Designing a Helical Minibinder Against PilT

A binder for this site on the twitching motility protein PilT from Oscillatoriophycideae had to cover an oily surface while accommodating the charges around it. The target presented a helical patch of aromatic and aliphatic side chains, bordered by arginines and acidic residues. Burying nonpolar surface is generally favorable, but taking water from a charge without supplying a partner is costly.

Target sequence: MLAVDTNTFVRLLTQDDEPQYDKSLQIFQKQDIFVPDTVLLETEWVLRFAYNFKPSEICQVFRNLLGLPNVHPTNATLIAQALRWHENSLDFADALHLAQSQSCSVLYTLDAKFAKR

Starting design: HELEREEAEREERDYAREKREFEKLMRRYVQELKELAERGASEEELRRKYEELKRKMRRSGNRELWELYSRRFEYVYDYILQLARLRQ

Predicted structure:
């Protein structure tokens, strides 16, 4: 399983550089791909600010990417919920944090105490 | 109590407007960096432009929004820099 960086996703999703798109496509076709939550966050920033994607467009391309059988997010259910909230006007970083907080309530509470040190 | 609610609603509208304006400014500055990179600017030229735009965005007036968006602006600048390296 291969973890890929934000640049690779952006090449694939925007197709703004044909040689790099072809390289990215070959990577995605050959093996199982792990997508960290931080890469999704960073990709949303790039798509929003460098390519002027709207939330609905970002959600559509993320759903298409994460719907591929060889693409593995950390938790598909949580990410799907975050995309639904983002499409309905919640900032994606906030939506993802909220979704993760719902599933990790006990761990989140302990982290809050340690963060307060 | 009705005045307090009206005040809170106005503050929400003002914040939402300021956030949209700040994001619009950030998108414009990101486009300036992209255009500079597409014209073949050196990494040092891109860095100097980024620092200039960062100072302008910081001076645009909303410190809370600047703190919220400064890391995103830096990340997108690093992305543009990496893209320019790959194309050279």
């Amino acid at each position: 399983m291969l973890a890929v960086d934000t640049n690779t996703f952006v090449r694939l999703l925007t197709q703004d550089d044909e040689p790099q798109y072809d390289k990215s496509l070959q990577i995605f076709q050959k093996q199982d791909i792990f997508v960290p939550d931080t890469v999704l966050l960073e990709t949303e920033w790039v798509l929003r600010f460098a390519y002027n994607f709207k939330p609905s467009e970002i959600c559509q391309v993320f759903r298409n990417l994460l719907g591929l059988p060889n693409v593995h997010p950390t938790n598909a259910t949580l990410i799907a919920q975050a995309l639904r909230w983002h499409e309905n006007s919640l900032d994606f970083a906030d939506a993802l944090h909220l979704a993760q907080s719902q599933s990790c309530s006990v761990l989140y509470t302990l982290d809050a105490k340690f963060a307060k040190r | 109590h009705e005045l307090e609610r009206e005040e809170a609603e106005r503050e929400e509208r003002d914040y939402a407007r300021e956030k949209r304006e700040f994001e619009k400014l950030m998108r414009r500055y990101v486009q300036e960096l992209k255009e500079l990179a597409e014209r073949g600017a050196s990494e040092e030229e891109l860095r100097r432009k980024y620092e200039e735009l960062k100072r302008k965005m910081r001076r645009s007036g909303n410190r809370e929004l600047w703190e919220l968006y400064s890391r995103r602006f830096e990340y997108v600048y690093d992305y543009i820099l990496q893209l320019a390296r790959l194309r050279q």

The 88-residue binder approached with two helices. Helix 1 lay against the target's Phe49 and Ala50, while helix 3 crossed its Trp45, Val46 and Tyr51. All structures, and all judgments of whether binding rose, fell or held, came from computation rather than measurement. Each variant was made from, and compared with, the best design so far, called the template.

Variant 1. Glycine in place of Arg27, with arginine in place of Tyr75, greatly reduced predicted binding. The binder's Arg27 had rested on the target's Phe49, and its Tyr75 had hydrogen-bonded to the target's Thr6 and Glu42 while covering Trp45 and Val46. Both replacements made only glancing contact, and the binder shifted. Glycine also tends to weaken helices, so either edit could have been responsible.

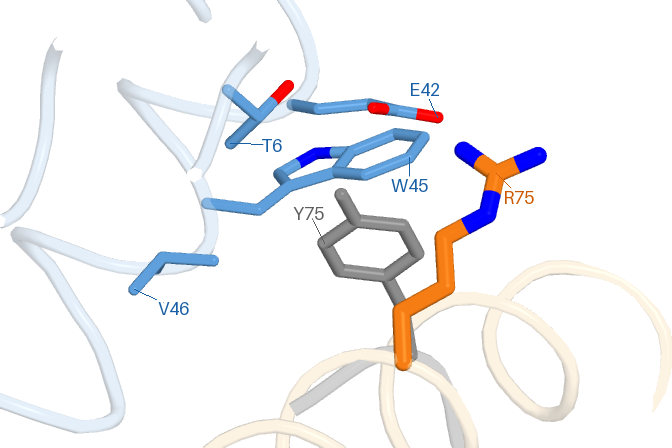
Arginine (orange, new) in place of the binder's Tyr75 (gray, old), with target residues Thr6, Glu42, Trp45 and Val46 (blue). The close-ups each come from a single predicted structure, whose polar contacts are dashed; only those that persist from model to model count as bonds in the text.

Variant 2. Serine in place of His1 and arginine in place of Lys19 improved predicted binding. Neither old residue had touched the target steadily, and neither did Ser1. Arg19, on helix 1, formed salt bridges with the target's Asp91 and Asp94. Its broad guanidinium group can engage neighboring carboxylates more readily than lysine's amine, making it the likelier contributor. Both edits entered the template.

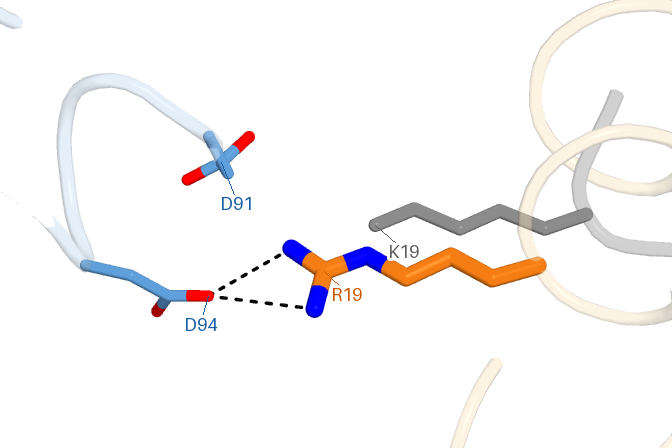
Arginine in place of Lys19, with the target's Asp91 and Asp94.

Variant 3. With arginine in place of Leu83, predicted binding was essentially unchanged. The leucine, on helix 3, had only skimmed the target. Arginine formed salt bridges with the target's Asp16 and Asp17 but also pressed against its positively charged Arg11, and the binder's Tyr79 lost its packing there. Attraction and repulsion may have cancelled, and the template stayed as it was.

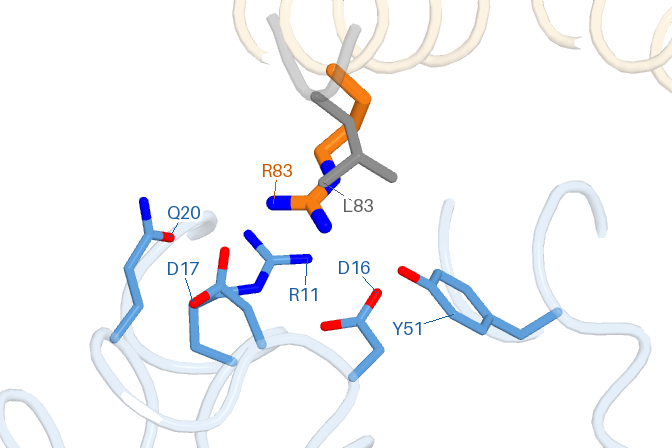
Arginine in place of Leu83, with the target's Arg11, Asp16, Asp17, Gln20 and Tyr51.

Variant 4. Tyrosine in place of Arg27, together with leucine in place of Arg72, was predicted to impair binding severely. Tyr27 lay against the target's Phe49, giving up a hydrogen bond to Asn52. Leu72 still met the target's Trp45 but could not keep the salt bridge to Asp91. The binder moved, and its Arg19 also lost packing against Asp91. The new nonpolar contacts apparently did not repay the lost polar ones.

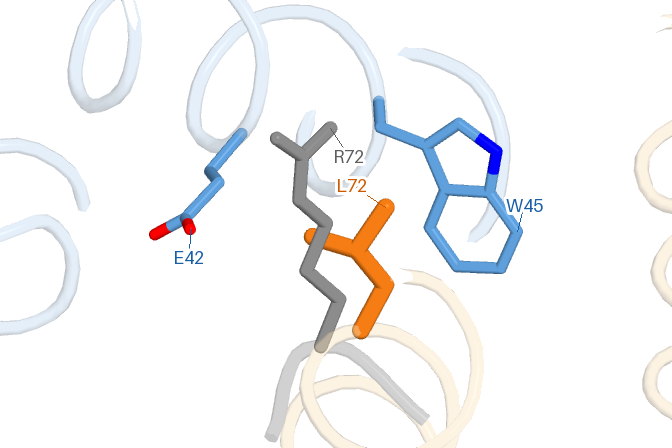
Leucine in place of Arg72, with the old binder laid onto the new pose and the target's Glu42 and Trp45 drawn.

Variant 5. Predicted binding was reduced by tyrosine in place of Arg19 and isoleucine in place of Arg72. Tyr19 offered a hydrogen bond to the target's Asp91 where arginine had bridged both Asp91 and Asp94. Ile72 lay on the target's Trp45 and Phe49 but surrendered its own link to Asp91. That acidic pair was left without either positive partner, a plausible reason for the decline.

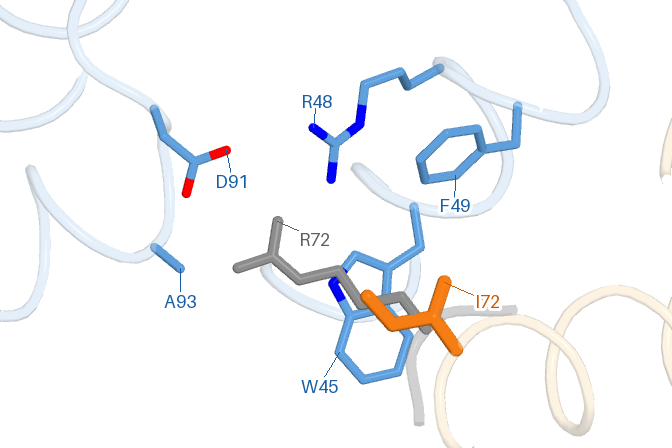
Isoleucine in place of Arg72, with the target's Trp45, Arg48, Phe49, Asp91 and Ala93.

Variant 6. Isoleucine in place of Glu23 and phenylalanine in place of Tyr79 sharply reduced predicted binding. The binder's Glu23 had paired with the target's Arg48, and the Tyr79 hydroxyl had hydrogen-bonded to the target's Arg11 and Tyr51. Neither new side chain could make such bonds. No reliable bound arrangement emerged, and the two losses could not be weighed separately.

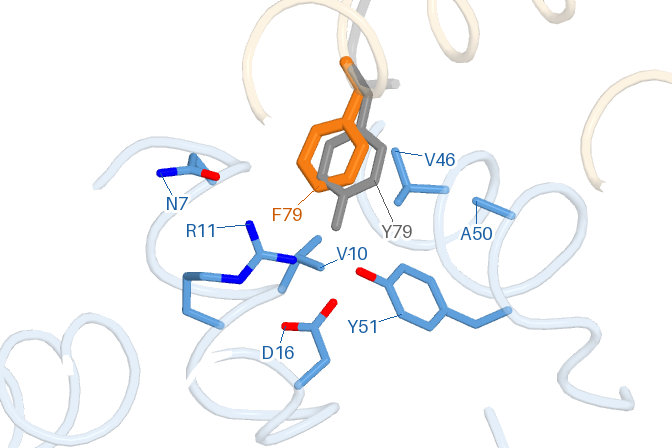
Phenylalanine in place of Tyr79, with the target's Asn7, Val10, Arg11, Asp16, Val46, Ala50 and Tyr51.

Variant 7. Phenylalanine in place of Met26 was predicted to impair binding greatly. The methionine, on helix 1, had packed against the target's Phe49, and without it the complex could not be modelled with confidence. Both side chains are hydrophobic, so shape was the probable issue: a flexible chain can fit where a rigid ring crowds the target or the binder's own helices.

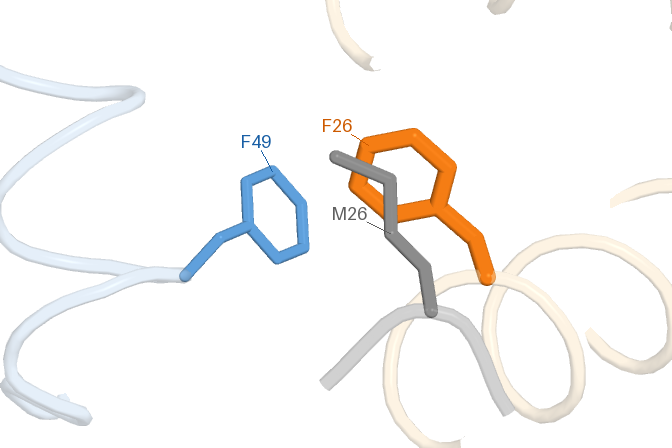
Phenylalanine in place of Met26, with the target's Phe49.

Variant 8. Predicted binding improved with tyrosine in place of Arg71 and glutamate in place of Leu86. Both helix 3 positions had contributed little contact. Tyr71 now lay against the target's Trp45, and Glu86 formed a salt bridge with its Arg11, although the binder's Tyr79 let go of that arginine. A ring for the tryptophan and an acid for the arginine were each chemically suitable, and either may have helped. The pair was carried forward.

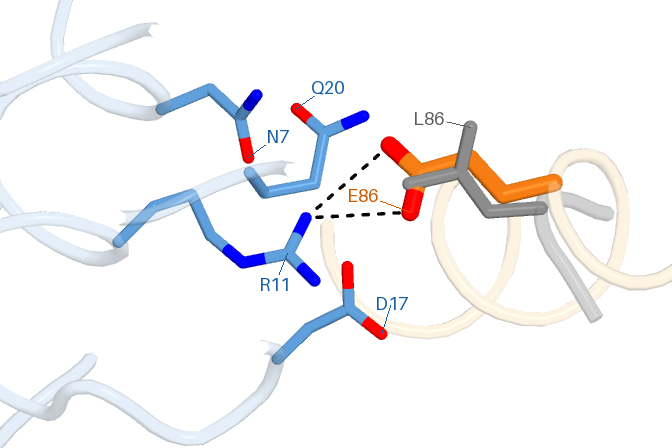
Glutamate in place of Leu86, with the target's Asn7, Arg11, Asp17 and Gln20.

Variant 9. Proline in place of Lys34, with alanine in place of Tyr79, reduced predicted binding drastically. The binder's Lys34 had hydrogen-bonded to the backbone of the target's Ala50, and its Tyr79 had covered the target's Val10, Val46 and Tyr51. Proline can break a helix and alanine is too small to replace a ring, so either could explain why no dependable complex was found.

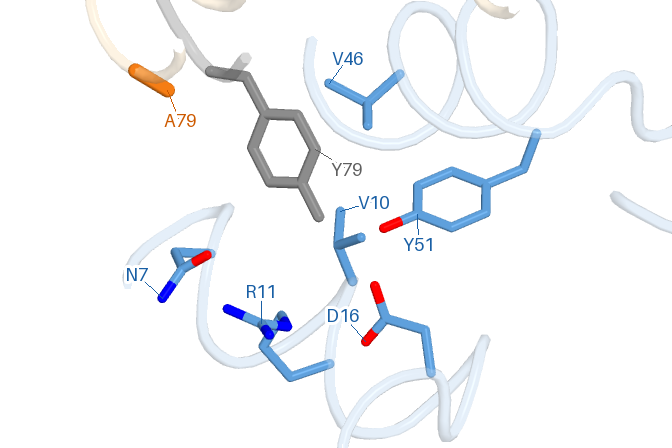
Alanine in place of Tyr79, with the variant laid onto the earlier pose and the target's Asn7, Val10, Arg11, Asp16, Val46 and Tyr51 drawn.

Variant 10. Isoleucine in place of Val30 and arginine in place of Gln82 left predicted binding about level. Ile30 touched the target's Phe49 and Ala50 just as valine had, while Arg82 made firmer contact with the target's Asn7. The extra bulk seemed tolerated but unrewarded, and neither edit was kept.

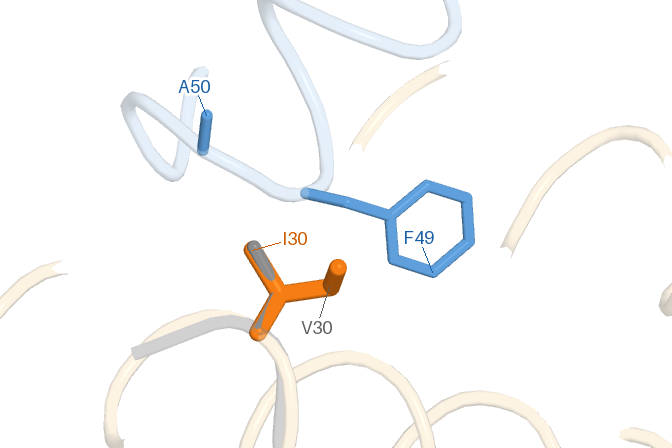
Isoleucine in place of Val30, with the target's Phe49 and Ala50.

Variant 11. Predicted binding was greatly reduced by isoleucine in place of Tyr75 and tyrosine in place of Val76. The binder's small Val76 had nestled against the target's Trp45, Val46 and Phe49, where a tyrosine may not have fitted. The hydrogen bonds from Tyr75 to the target's Thr6 and Glu42 were also removed. Without a trustworthy model of the complex, crowding remained only a possibility.

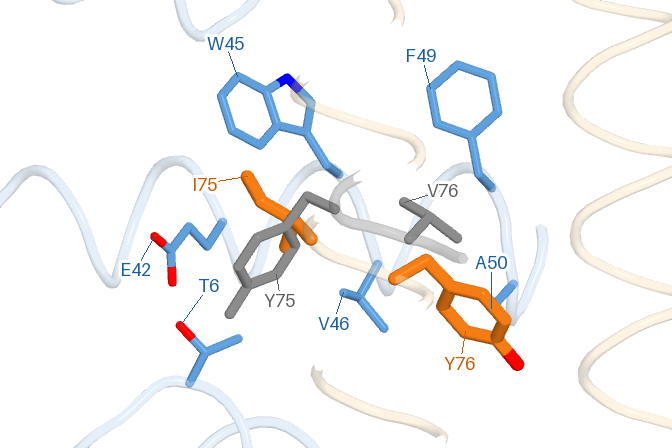
Isoleucine in place of Tyr75 and tyrosine in place of Val76, with the target's Thr6, Glu42, Trp45, Val46, Phe49 and Ala50.

Variant 12. Serine in place of Gln82 left predicted binding much the same. Both side chains merely brushed the target's Asn7, suggesting that this helix 3 position bore little load. The template kept its glutamine.

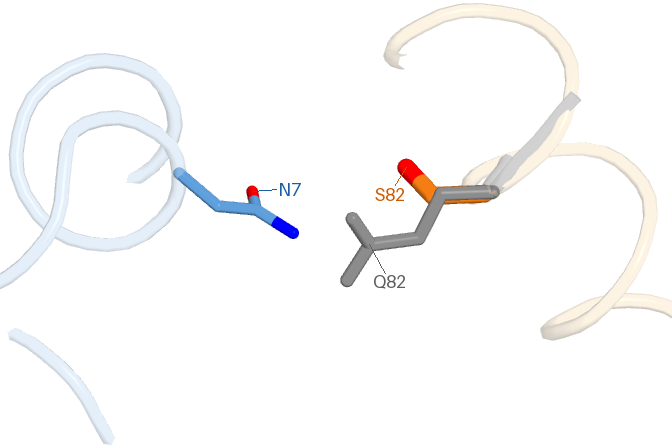
Serine in place of Gln82, with the target's Asn7.

Variant 13. With leucine in place of Gln31 and arginine in place of Gln82, predicted binding was effectively unchanged. Gln31 had grazed the target's Phe49, Ala50 and Asn52, and leucine found no lasting contact. Arg82 again leaned on the target's Asn7 without evident benefit. Both positions appeared peripheral, and the edits were dropped.

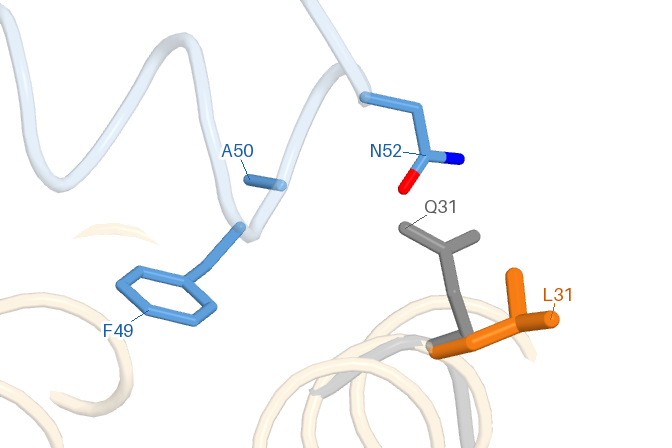
Leucine in place of Gln31, with the target's Phe49, Ala50 and Asn52.

Variant 14. Valine in place of Tyr75 was predicted to improve binding. It gave up the hydrogen bonds to the target's Thr6 and Glu42 but still packed against Glu42 and Trp45, and the binder's Tyr79 regained contact with the target's Arg11. The lost bonds were therefore dispensable in this template. Perhaps the smaller residue let helix 3 settle better now that Tyr71 also covered Trp45. This result made Tyr76 the stronger suspect in variant 11. Val75 joined the template.

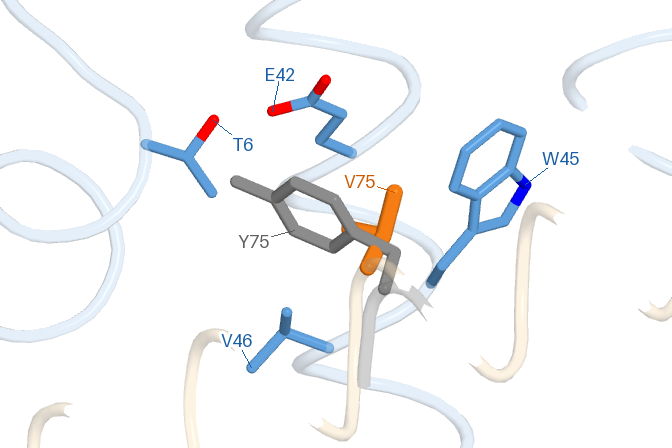
Valine in place of Tyr75, with the target's Thr6, Glu42, Trp45 and Val46.

Variant 15. Methionine in place of Glu23 reduced predicted binding. It packed against the target's Arg48 and Phe49 and removed a negative charge near Asp91, but it forfeited the salt bridge to Arg48. As the only edit, it suggested that this charge pair was worth more than the added packing and relieved repulsion.

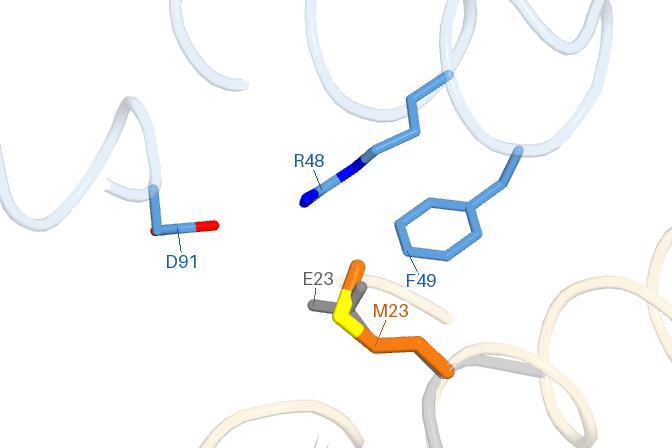
Methionine in place of Glu23, with the target's Arg48, Phe49 and Asp91.

Variant 16. Isoleucine in place of Tyr79 and leucine in place of Glu86 were together predicted to impair binding. Ile79 touched the target's Thr6, Asn7 and Val46 but no longer reached Val10, Arg11 or Tyr51. Leu86 kept contact with the target's Gln20 while losing the salt bridge to Arg11. Both the shorter reach and the missing charge may have counted.

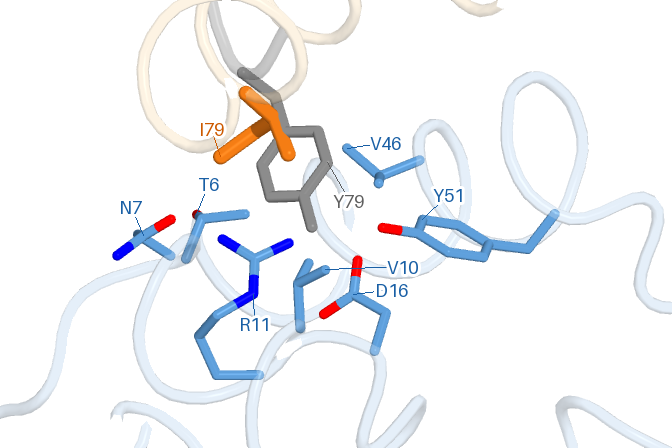
Isoleucine in place of Tyr79, with the target's Thr6, Asn7, Val10, Arg11, Asp16, Val46 and Tyr51.

Variant 17. Predicted binding was reduced with aspartate in place of Glu23 and histidine in place of Arg72. Asp23 preserved the salt bridge to the target's Arg48. His72 hydrogen-bonded to the target's Trp45 and touched Phe49, but did not bridge to Asp91. That loss was the more visible cause, though a cost from the shorter acid could not be excluded.

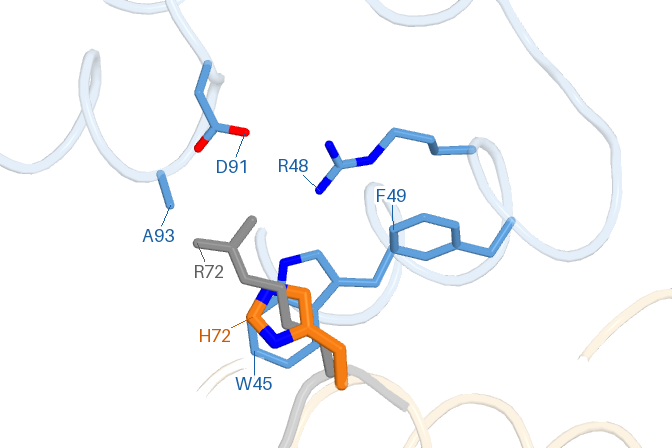
Histidine in place of Arg72, with the target's Trp45, Arg48, Phe49, Asp91 and Ala93.

Variant 18. Methionine in place of Val30, with glutamate in place of Arg72, reduced predicted binding. Glu72 swapped the salt bridge with the target's Asp91 for one with Arg48, which already had the binder's Glu23 as a partner. Met30 lost contact with the target's Ala50, and the binder's Lys34 lost its hydrogen bond there, although Gln31 gained one. Removing the repulsion between Arg72 and the target's Arg48 evidently did not offset these changes.

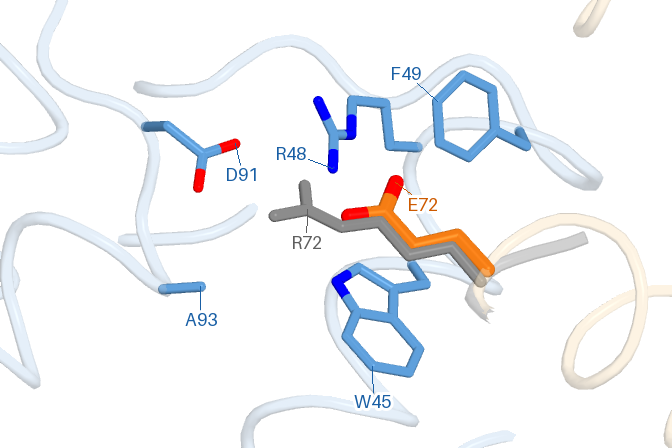
Glutamate in place of Arg72, with the target's Trp45, Arg48, Phe49, Asp91 and Ala93.

Variant 19. Isoleucine in place of Val30 and glutamine in place of Tyr69 greatly reduced predicted binding. Ile30 retained the contacts with the target's Phe49 and Ala50, and Tyr69 had been only lightly touching Phe49, so the contacts did not explain the drop. Since Ile30 was tolerated in variant 10, suspicion fell on Gln69; the tyrosine may have supported the binder's own fold.

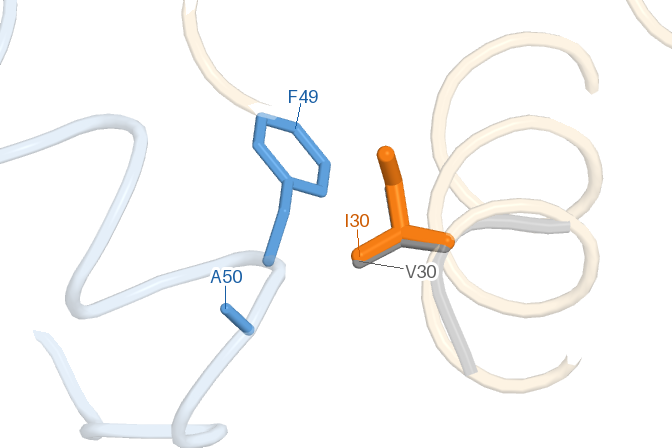
Isoleucine in place of Val30, with the target's Phe49 and Ala50.

The best design overall was variant 14, carrying Ser1, Arg19, Tyr71, Val75 and Glu86. Its predicted binding was greatly improved over the start, and its interface was modelled with confidence.

Final design: SELEREEAEREERDYARERREFEKLMRRYVQELKELAERGASEEELRRKYEELKRKMRRSGNRELWELYSYRFEVVYDYILQLARERQ

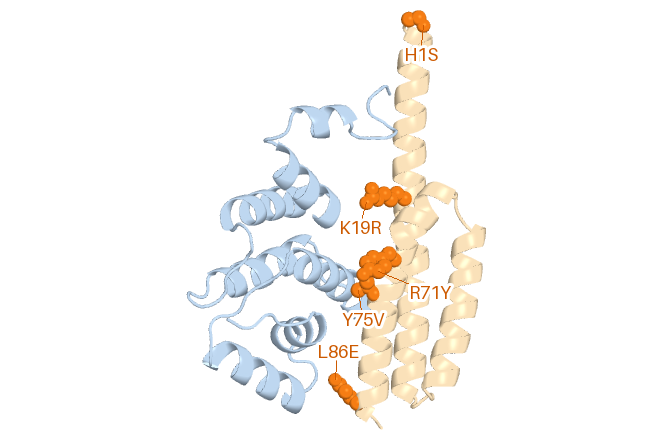
The whole final complex, with the target pale blue, the binder pale orange and side chains that differ from the start as orange spheres.

The predictions favored a closely fitted nonpolar center. On the binder, this meant flexible Met26 and compact Val30 against the target's Phe49, with Lys34 bonded to the backbone of the target's Ala50. Over the target's Trp45 they favored a ring at binder position 71 and small valines at 75 and 76. Every variant lacking the binder's Tyr79, which spanned the target's Val10, Val46 and Tyr51, fared worse, though always alongside another edit.

Around that center, the predictions favored matching charges: binder arginines at 19 and 72 for the target's Asp91 and Asp94, and binder glutamates at 23 and 86 for its Arg48 and Arg11. Only the preference at 23 was tested alone. They argued against trading these charges for nonpolar contact, putting a ring at 26 and, less certainly, putting one at 76, placing glycine or proline in helix 1, or removing Tyr69. The edits tried at binder positions 31, 82 and 83 offered no predicted gain.